User: The target is a DUF3211 domain-containing protein from Metallosphaera: MILELSVGTSHDVESLRIILSDPYFVLPAIFPSIKELKILGGSFQGYANYLGIEHEVSGNIYISKNEVTYPFTLSKGKNLGAGKLTFYLTPGRVLIRLEYEGWMERLAGGLLRGWVKKFSNDLEEKVRMERIKRKI

The starting binder is an antibody Fv: VH: EVQLVQSGAEVKKPGESLKISCKGSGYTFTSYLIGWVRQMPGKGLEWMGIIDLSNSKTRYSPSFQGQVTISADKSISTAYLQWSSLKASDTAMYYCARGDPSLGYGVEFDYWGQGTLVTVSS VL: QSVLTQPPSVSGAPGQRVTISCTGSSSKFNDDLDVHWYQQLPGTAPKLLIYGNDERPSGVPDRFSGSKSGTSASLAITGLQSEDEADYYCQSIGNDGTGLVFGGGTKLTVL

Modelled complex:
Amino acid sequence: MILELSVGTSHDVESLRIILSDPYFVLPAIFPSIKELKILGGSFQGYANYLGIEHEVSGNIYISKNEVTYPFTLSKGKNLGAGKLTFYLTPGRVLIRLEYEGWMERLAGGLLRGWVKKFSNDLEEKVRMERIKRKI
Amino acid sequence: EVQLVQSGAEVKKPGESLKISCKGSGYTFTSYLIGWVRQMPGKGLEWMGIIDLSNSKTRYSPSFQGQVTISADKSISTAYLQWSSLKASDTAMYYCARGDPSLGYGVEFDYWGQGTLVTVSS
Amino acid sequence: QSVLTQPPSVSGAPGQRVTISCTGSSSKFNDDLDVHWYQQLPGTAPKLLIYGNDERPSGVPDRFSGSKSGTSASLAITGLQSEDEADYYCQSIGNDGTGLVFGGGTKLTVL
């Protein structure tokens, strides 16, 4: 499953990079049930659920000048799903790309798509409020 | 072959407790979900909740949260639905159904028990 | 609040084609959530008829078919037979991703 969304923005690339590279800002938006989120260096680990079907979420955060990438794995026992959330940052625009395959691809992929779409619709205002809070 | 066999019909009075059972056979019980579904007389199907038998974690429909308890005994491949205090409005057919959490389609119920009729009358 | 709306009843003559609709009541949370269909013959437990919008379990005749477009799904029955007289339910995930929901059911009468 692949989703691409293009979002217009008034925010500068540097501010977007700072905020979108914060897993405490991004991960709860795409994993609303996430709990016990731990960040260790460039890695993250936590737990989420789909209808009470608990699974692990783990991954990494890669940051470059114009790109922030969250490769992640969903684990349910021996069953694995692989995903990647990427923000491509250019002046005036954010391209959001979501990929997911494997464990519960249709359910998990559909839910992830819905939550990423909601995040994209709210992005301009959420970043504005976060910049005020961080004084950036 | 996969089978889910439920306990027999129950006739109860309001305020009494009840625990009904669903025994799975013909498959690896602990690899699947068991969902509970209510059907009131002349009405449609209502999802009550689900238990993941790999870890005994439960999820309840908001309408049933706090009203029933879903549990299991993995050693005898049996799931349970339990009331601490029955009401007349609990009169219904109750089904258990199996779901596969490892397949890509989410929670479809591929095998169903025969149902347990619960009658609660004063 | 997630609701799946089905017509209360449909009817058809033997050999004809009937369709049963299942429509989500929510706005655009997720058009990609799968719909499953169950047949409940009189006095019996439900039986999985269609899953993943359009897949048939082993043993279900190919005259039963499913489709989905956006928040609307459809079950089609061709070559209608008297034994198809039953209640039909759609089922999906609620729009917030937190629970399961069944449609209200459709009674199919074979004339």

Where do they meet?

Expert: The site combines a helical stretch, Arg106 to Trp115, with Leu51, Gly52, Ile53, Lys76 and Trp103. The light chain covers much of the helix, while the heavy chain reaches Arg106 and the neighboring loops and strands. Antibody residues carry H: or L:, target residues have no prefix, and numbering is sequential along each chain. All structures and outcomes here come from computation, not from an assay.

User: The first trial is H:V107T. In CDR-H3, H:Val107 grazes Leu51 and Ile53. Does this variant enhance predicted binding?

Expert: No, it greatly reduces predicted binding against the start, our reference. No reliable pose emerges, so contacts cannot explain the loss. Threonine's hydroxyl may suit these hydrophobic neighbors poorly.

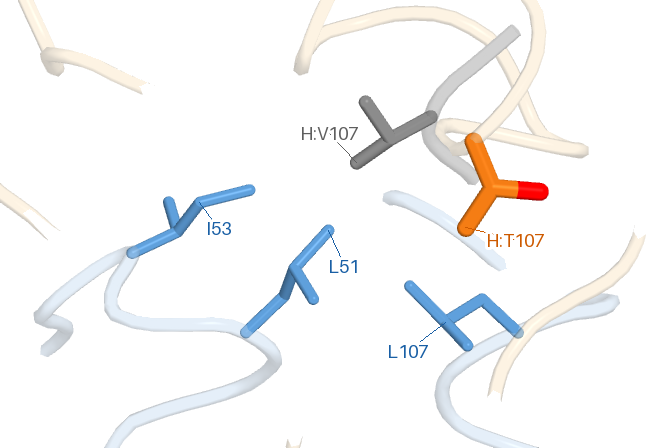
H:V107T beside Leu51, Ile53 and Leu107, with the old side chain gray, the new one orange and target residues blue. Here and below, any dashes link polar atoms that lie close in one sampled model; a bond that most other predictions lack is treated as absent in the text.

User: H:Ser54, in CDR-H2, hydrogen-bonds to Lys76. Is it correct to say that H:S54A outperforms the reference?

Expert: Incorrect; it is predicted to underperform. Its placement is uncertain, but alanine lacks the hydroxyl that probably helps hold Lys76.

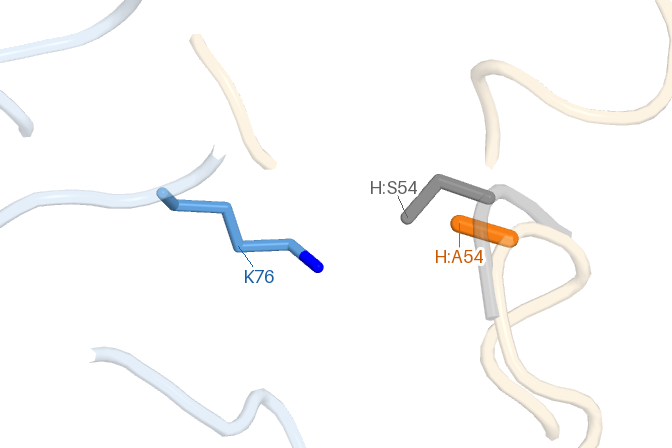
H:S54A with the target's Lys76.

User: H:S102F replaces a CDR-H3 serine that brushes Asn79 and Trp103. Is predicted binding stronger or weaker?

Expert: Weaker. The modelled complex is too uncertain to show why, though a phenyl ring may be too bulky here.

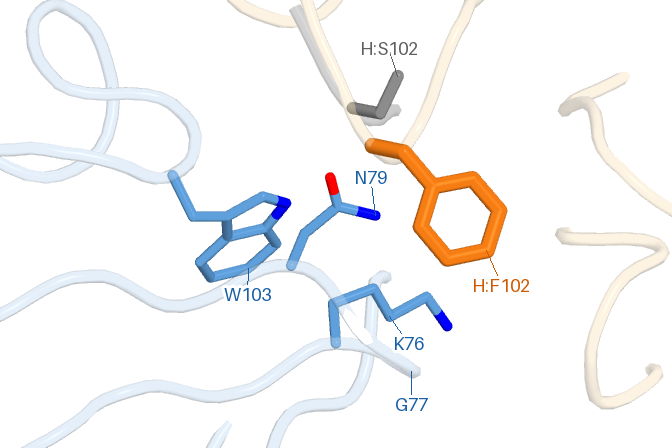
H:S102F among Lys76, Gly77, Asn79 and Trp103.

User: In the same loop, H:Gly106 lightly touches Met104 and Leu107. Does H:G106L enhance predicted binding?

Expert: No, it reduces predicted binding, and no dependable structure results. Glycine may allow a close approach or a backbone turn that leucine cannot.

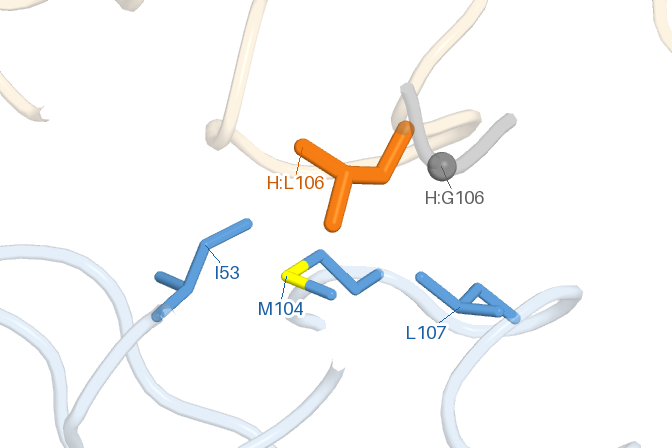
H:G106L near Ile53, Met104 and Leu107.

User: L:Asp32, in CDR-L1, rests against Gly110 and Arg113, forming a salt bridge with the latter. Is it correct that L:D32F outperforms the reference?

Expert: Correct; it is predicted to do far better and becomes the reference. The salt bridge goes, but the ring lies against Leu3, Gly110, Arg113, Gly114 and Lys117. The two helical glycines probably leave a flat shelf that suits an aromatic face, edged by the hydrocarbon stems of arginine and lysine. Elsewhere, H:Arg59 gains a hydrogen bond to Asn49, and the L:Asn95 backbone gains one to Trp115.

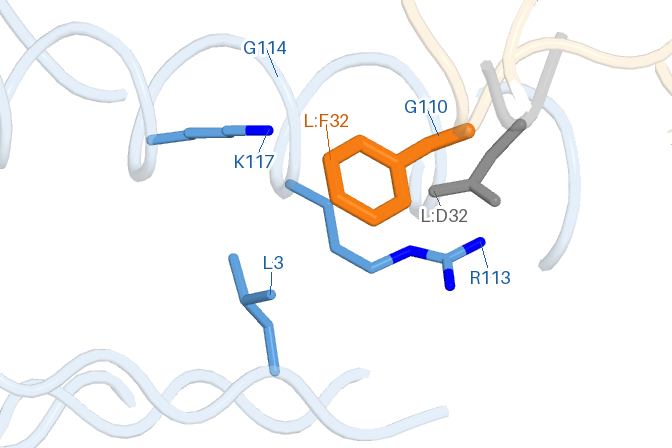
L:D32F with Leu3, Gly110, Arg113, Gly114 and Lys117.

User: The backbone of H:Pro101, in CDR-H3, hydrogen-bonds to Trp103. Pick the word for H:P101L's predicted binding: stronger or weaker?

Expert: Weaker. Leucine contacts Ile53, but the hydrogen bond disappears. Proline's rigidity likely holds the loop in position to make it.

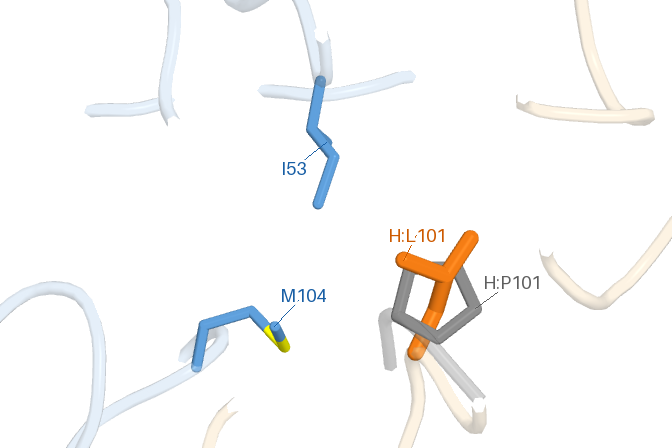
H:P101L beside Ile53 and Met104.

User: H:Asp52, in CDR-H2, forms a salt bridge with Lys76. Does H:D52R enhance modelled binding?

Expert: No, it reduces modelled binding. Arginine leans on Gly52 and Ile53 instead. The H:Ser54 bond to Lys76 also goes, as does the packing of H:Leu33 on Ile53 and H:Arg59 on Leu51. New hydrogen bonds, L:Asn30 to Gly110 and L:Gly52 to Arg106, do not compensate. The reversed charge probably repels Lys76 and shifts the antibody.

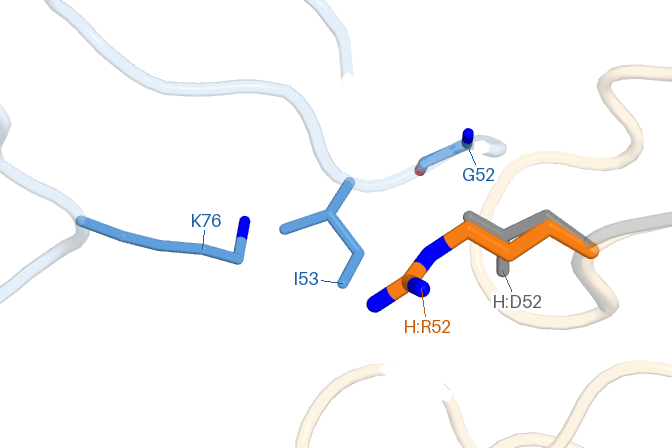
H:D52R with Gly52, Ile53 and Lys76, the old binder laid onto the new pose.

User: H:S54Q returns to the serine that hydrogen-bonds to Lys76. Is it correct that this variant outperforms the reference?

Expert: Incorrect; it underperforms in the prediction. Glutamine still bonds to Lys76, and L:Asn30 gains a bond to Gly110, but the hydrogen bonds to Asn49 and Trp115 are lost. Together with alanine's result, this suggests the position needs a side chain both polar and short.

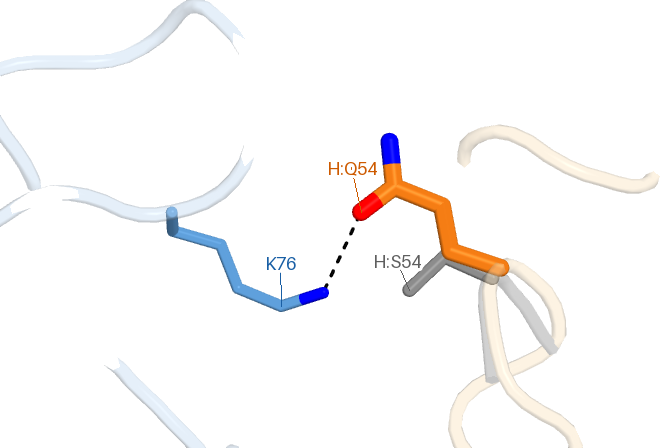
H:S54Q with the target's Lys76.

User: L:Leu33, in CDR-L1, sits against Gly110 and Leu111. Is L:L33M's predicted binding stronger or weaker?

Expert: Weaker. Methionine keeps both contacts and adds Leu107, and L:Asn30 bonds to the Gly110 backbone, but H:Val107 loses its packing against Leu51. Leucine's branched, less flexible shape may fit better, despite its shorter reach.

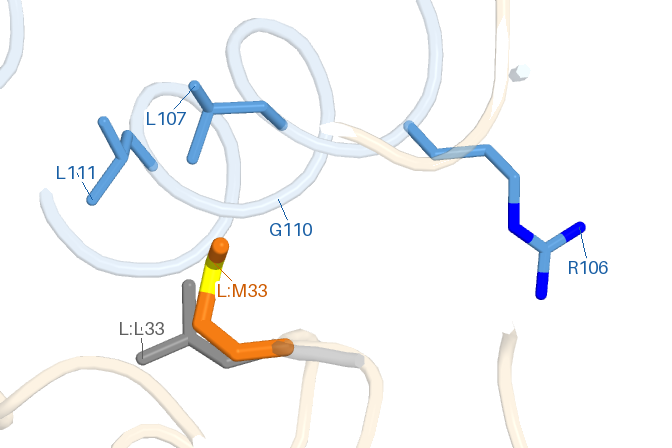
L:L33M among Arg106, Leu107, Gly110 and Leu111.

User: L:L33N replaces that same leucine on Gly110 and Leu111. Does it enhance predicted binding?

Expert: No, predicted binding falls sharply. Asparagine only skims both residues. Hydrogen bonds appear from L:Asn30 to Gly110 and L:Gly52 to Arg106, and L:Ile93 reaches Leu111, but these apparently cannot replace a well-fitted hydrophobic side chain.

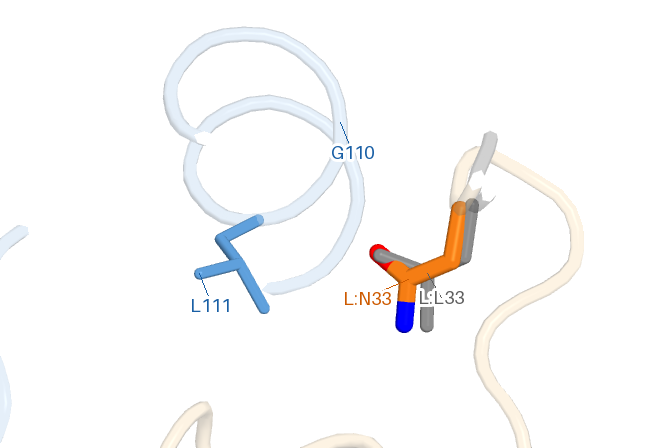
L:L33N beside Gly110 and Leu111.

User: L:Gly99, in CDR-L3, makes only glancing contact with Leu51. Is it correct that L:G99I outperforms the reference?

Expert: Correct; it is predicted to do better and is carried forward. Isoleucine itself still hardly reaches Leu51, but L:Ile93 now meets Leu111. The benefit may be indirect, with a larger residue steadying the loop.

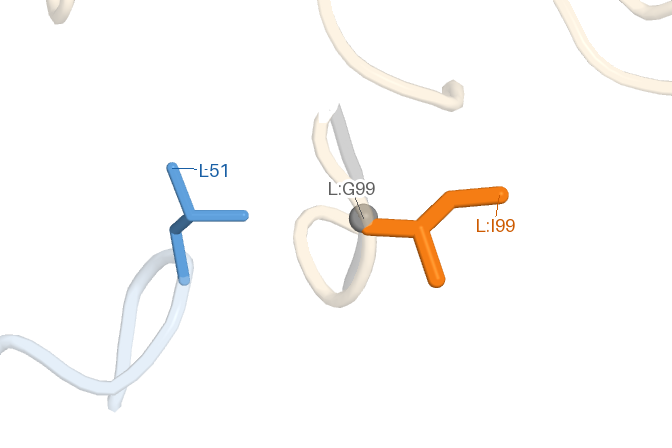
L:G99I near the target's Leu51.

User: Nearby, L:Gly97 shares a backbone-to-backbone hydrogen bond with Leu51. For L:G97Y, is predicted binding stronger or weaker?

Expert: Much weaker. Tyrosine settles against Leu111 and Trp115, but the Leu51 bond is lost, along with H:Trp47's packing on Leu51 and L:Asn95's bond to Trp115. Making room for the ring probably pulls the loop out of position.

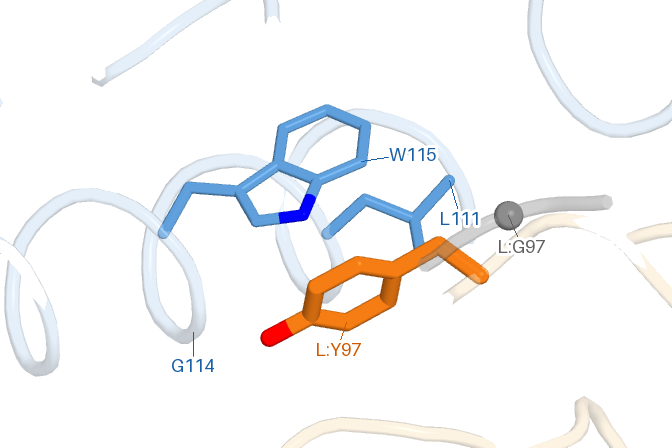
L:G97Y with Leu111, Gly114 and Trp115.

User: In CDR-H3, the backbone of H:Gly104 hydrogen-bonds to that of Arg106. Does H:G104D enhance computed binding?

Expert: Yes, it enhances computed binding and becomes the reference. Aspartate rests against Arg106, and its backbone bonds to those of both Arg106 and Leu107. H:Lys57 also gains contact with Glu54. A negative charge may suit the start of this helix, although no salt bridge to Arg106 is predicted for it.

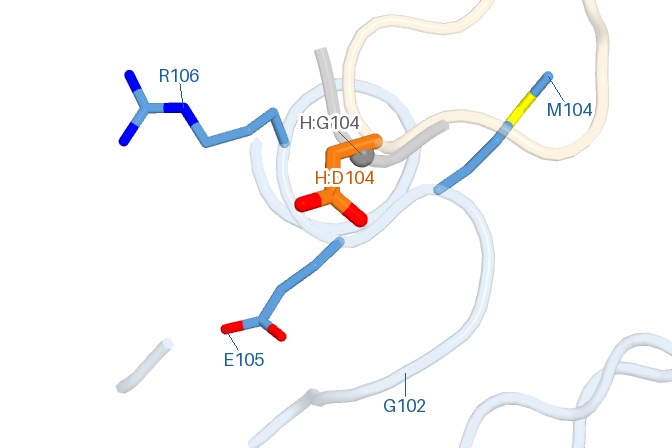
H:G104D beside Gly102, Met104, Glu105 and Arg106.

User: L:I99L replaces the CDR-L3 isoleucine that grazes Leu51. Is it correct that it outperforms the reference?

Expert: Incorrect; predicted performance is on par, so isoleucine stays. Leucine touches Leu51 just as lightly, suggesting that hydrophobic bulk matters more here than exact branching.

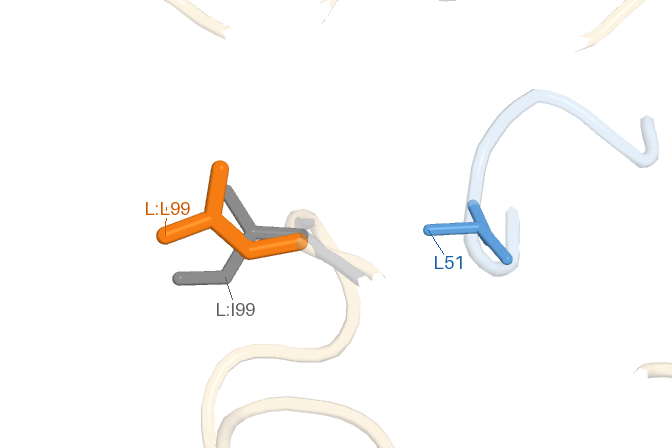
L:I99L near the target's Leu51.

User: L:Phe32 covers Leu3, Gly110, Arg113, Gly114 and Lys117. Is L:F32W's predicted binding stronger or weaker?

Expert: Neither; about equal, and phenylalanine stays. Tryptophan keeps the helix contacts but loses Leu3. Either ring seems able to cover the shelf.

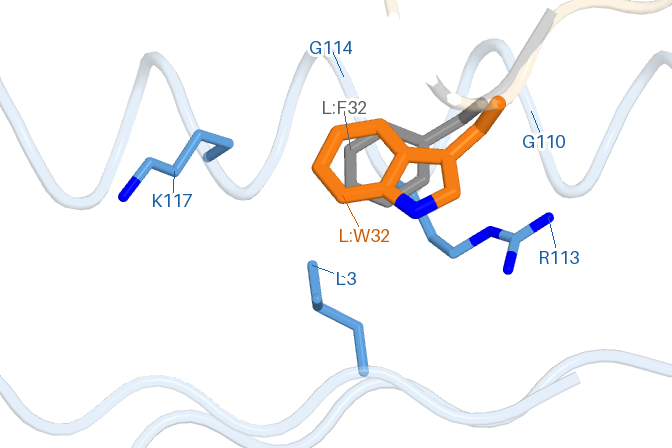
L:F32W with Leu3, Gly110, Arg113, Gly114 and Lys117.

User: L:F32D puts aspartate back in place of that ring on Leu3 and the helix. Does it enhance predicted binding?

Expert: No, it greatly reduces predicted binding. Aspartate touches Gly110 and Arg113 and forms salt bridges with Arg113 and Lys117, but leaves Leu3 and Gly114 uncovered. L:Ile93 also trades Leu111 for Leu51. Salt bridges exposed to water are probably worth less here than broad aromatic packing.

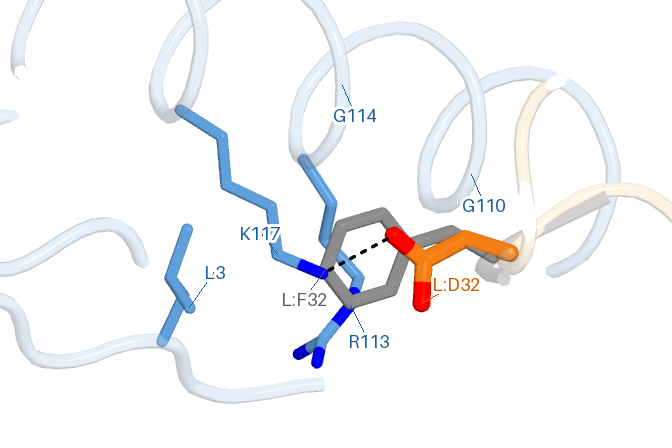
L:F32D with Leu3, Gly110, Arg113, Gly114 and Lys117.

User: Which design is best overall?

Expert: The one carrying the changes H:G104D+L:D32F+L:G99I. It is predicted to bind far better than the start, and its interface is modelled with confidence.

Its sequence is: VH: EVQLVQSGAEVKKPGESLKISCKGSGYTFTSYLIGWVRQMPGKGLEWMGIIDLSNSKTRYSPSFQGQVTISADKSISTAYLQWSSLKASDTAMYYCARGDPSLDYGVEFDYWGQGTLVTVSS VL: QSVLTQPPSVSGAPGQRVTISCTGSSSKFNDFLDVHWYQQLPGTAPKLLIYGNDERPSGVPDRFSGSKSGTSASLAITGLQSEDEADYYCQSIGNDGTILVFGGGTKLTVL

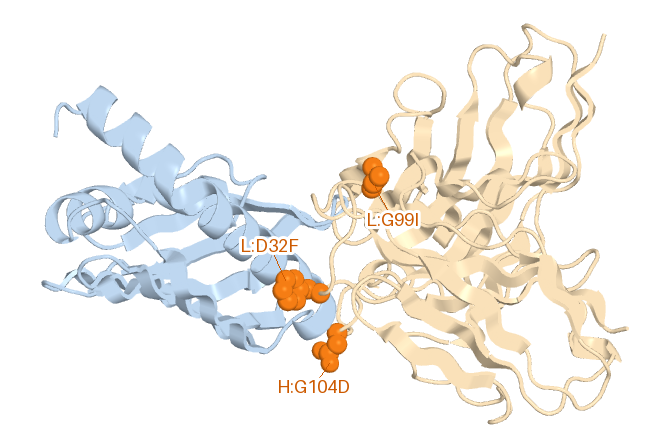
The whole final complex, target pale blue and binder pale orange, with the side chains from H:G104D+L:D32F+L:G99I as orange spheres.

User: What does this target want from a binder?

Expert: Along the helix, the predictions favor an aromatic ring at L:32, over Gly110 and Gly114, and leucine at L:33 against Leu111. At the helix's start, they favor aspartate at H:104, bonded through its backbone to Arg106 and Leu107, while H:Tyr105 and L:Asp34 also engage Arg106.

Around Leu51 and Ile53, they favor a hydrophobic surface that includes valine at H:107, with isoleucine or leucine at L:99 as likely loop support. Lys76 is best served by aspartate at H:52 and serine at H:54. Proline at H:101 and glycine at L:97 preserve backbone hydrogen bonds.

The predictions argue against bulk at H:102, H:106 and L:97, polar replacements at H:107 and L:33, a positive charge facing Lys76, and trading the L:32 ring for salt bridges.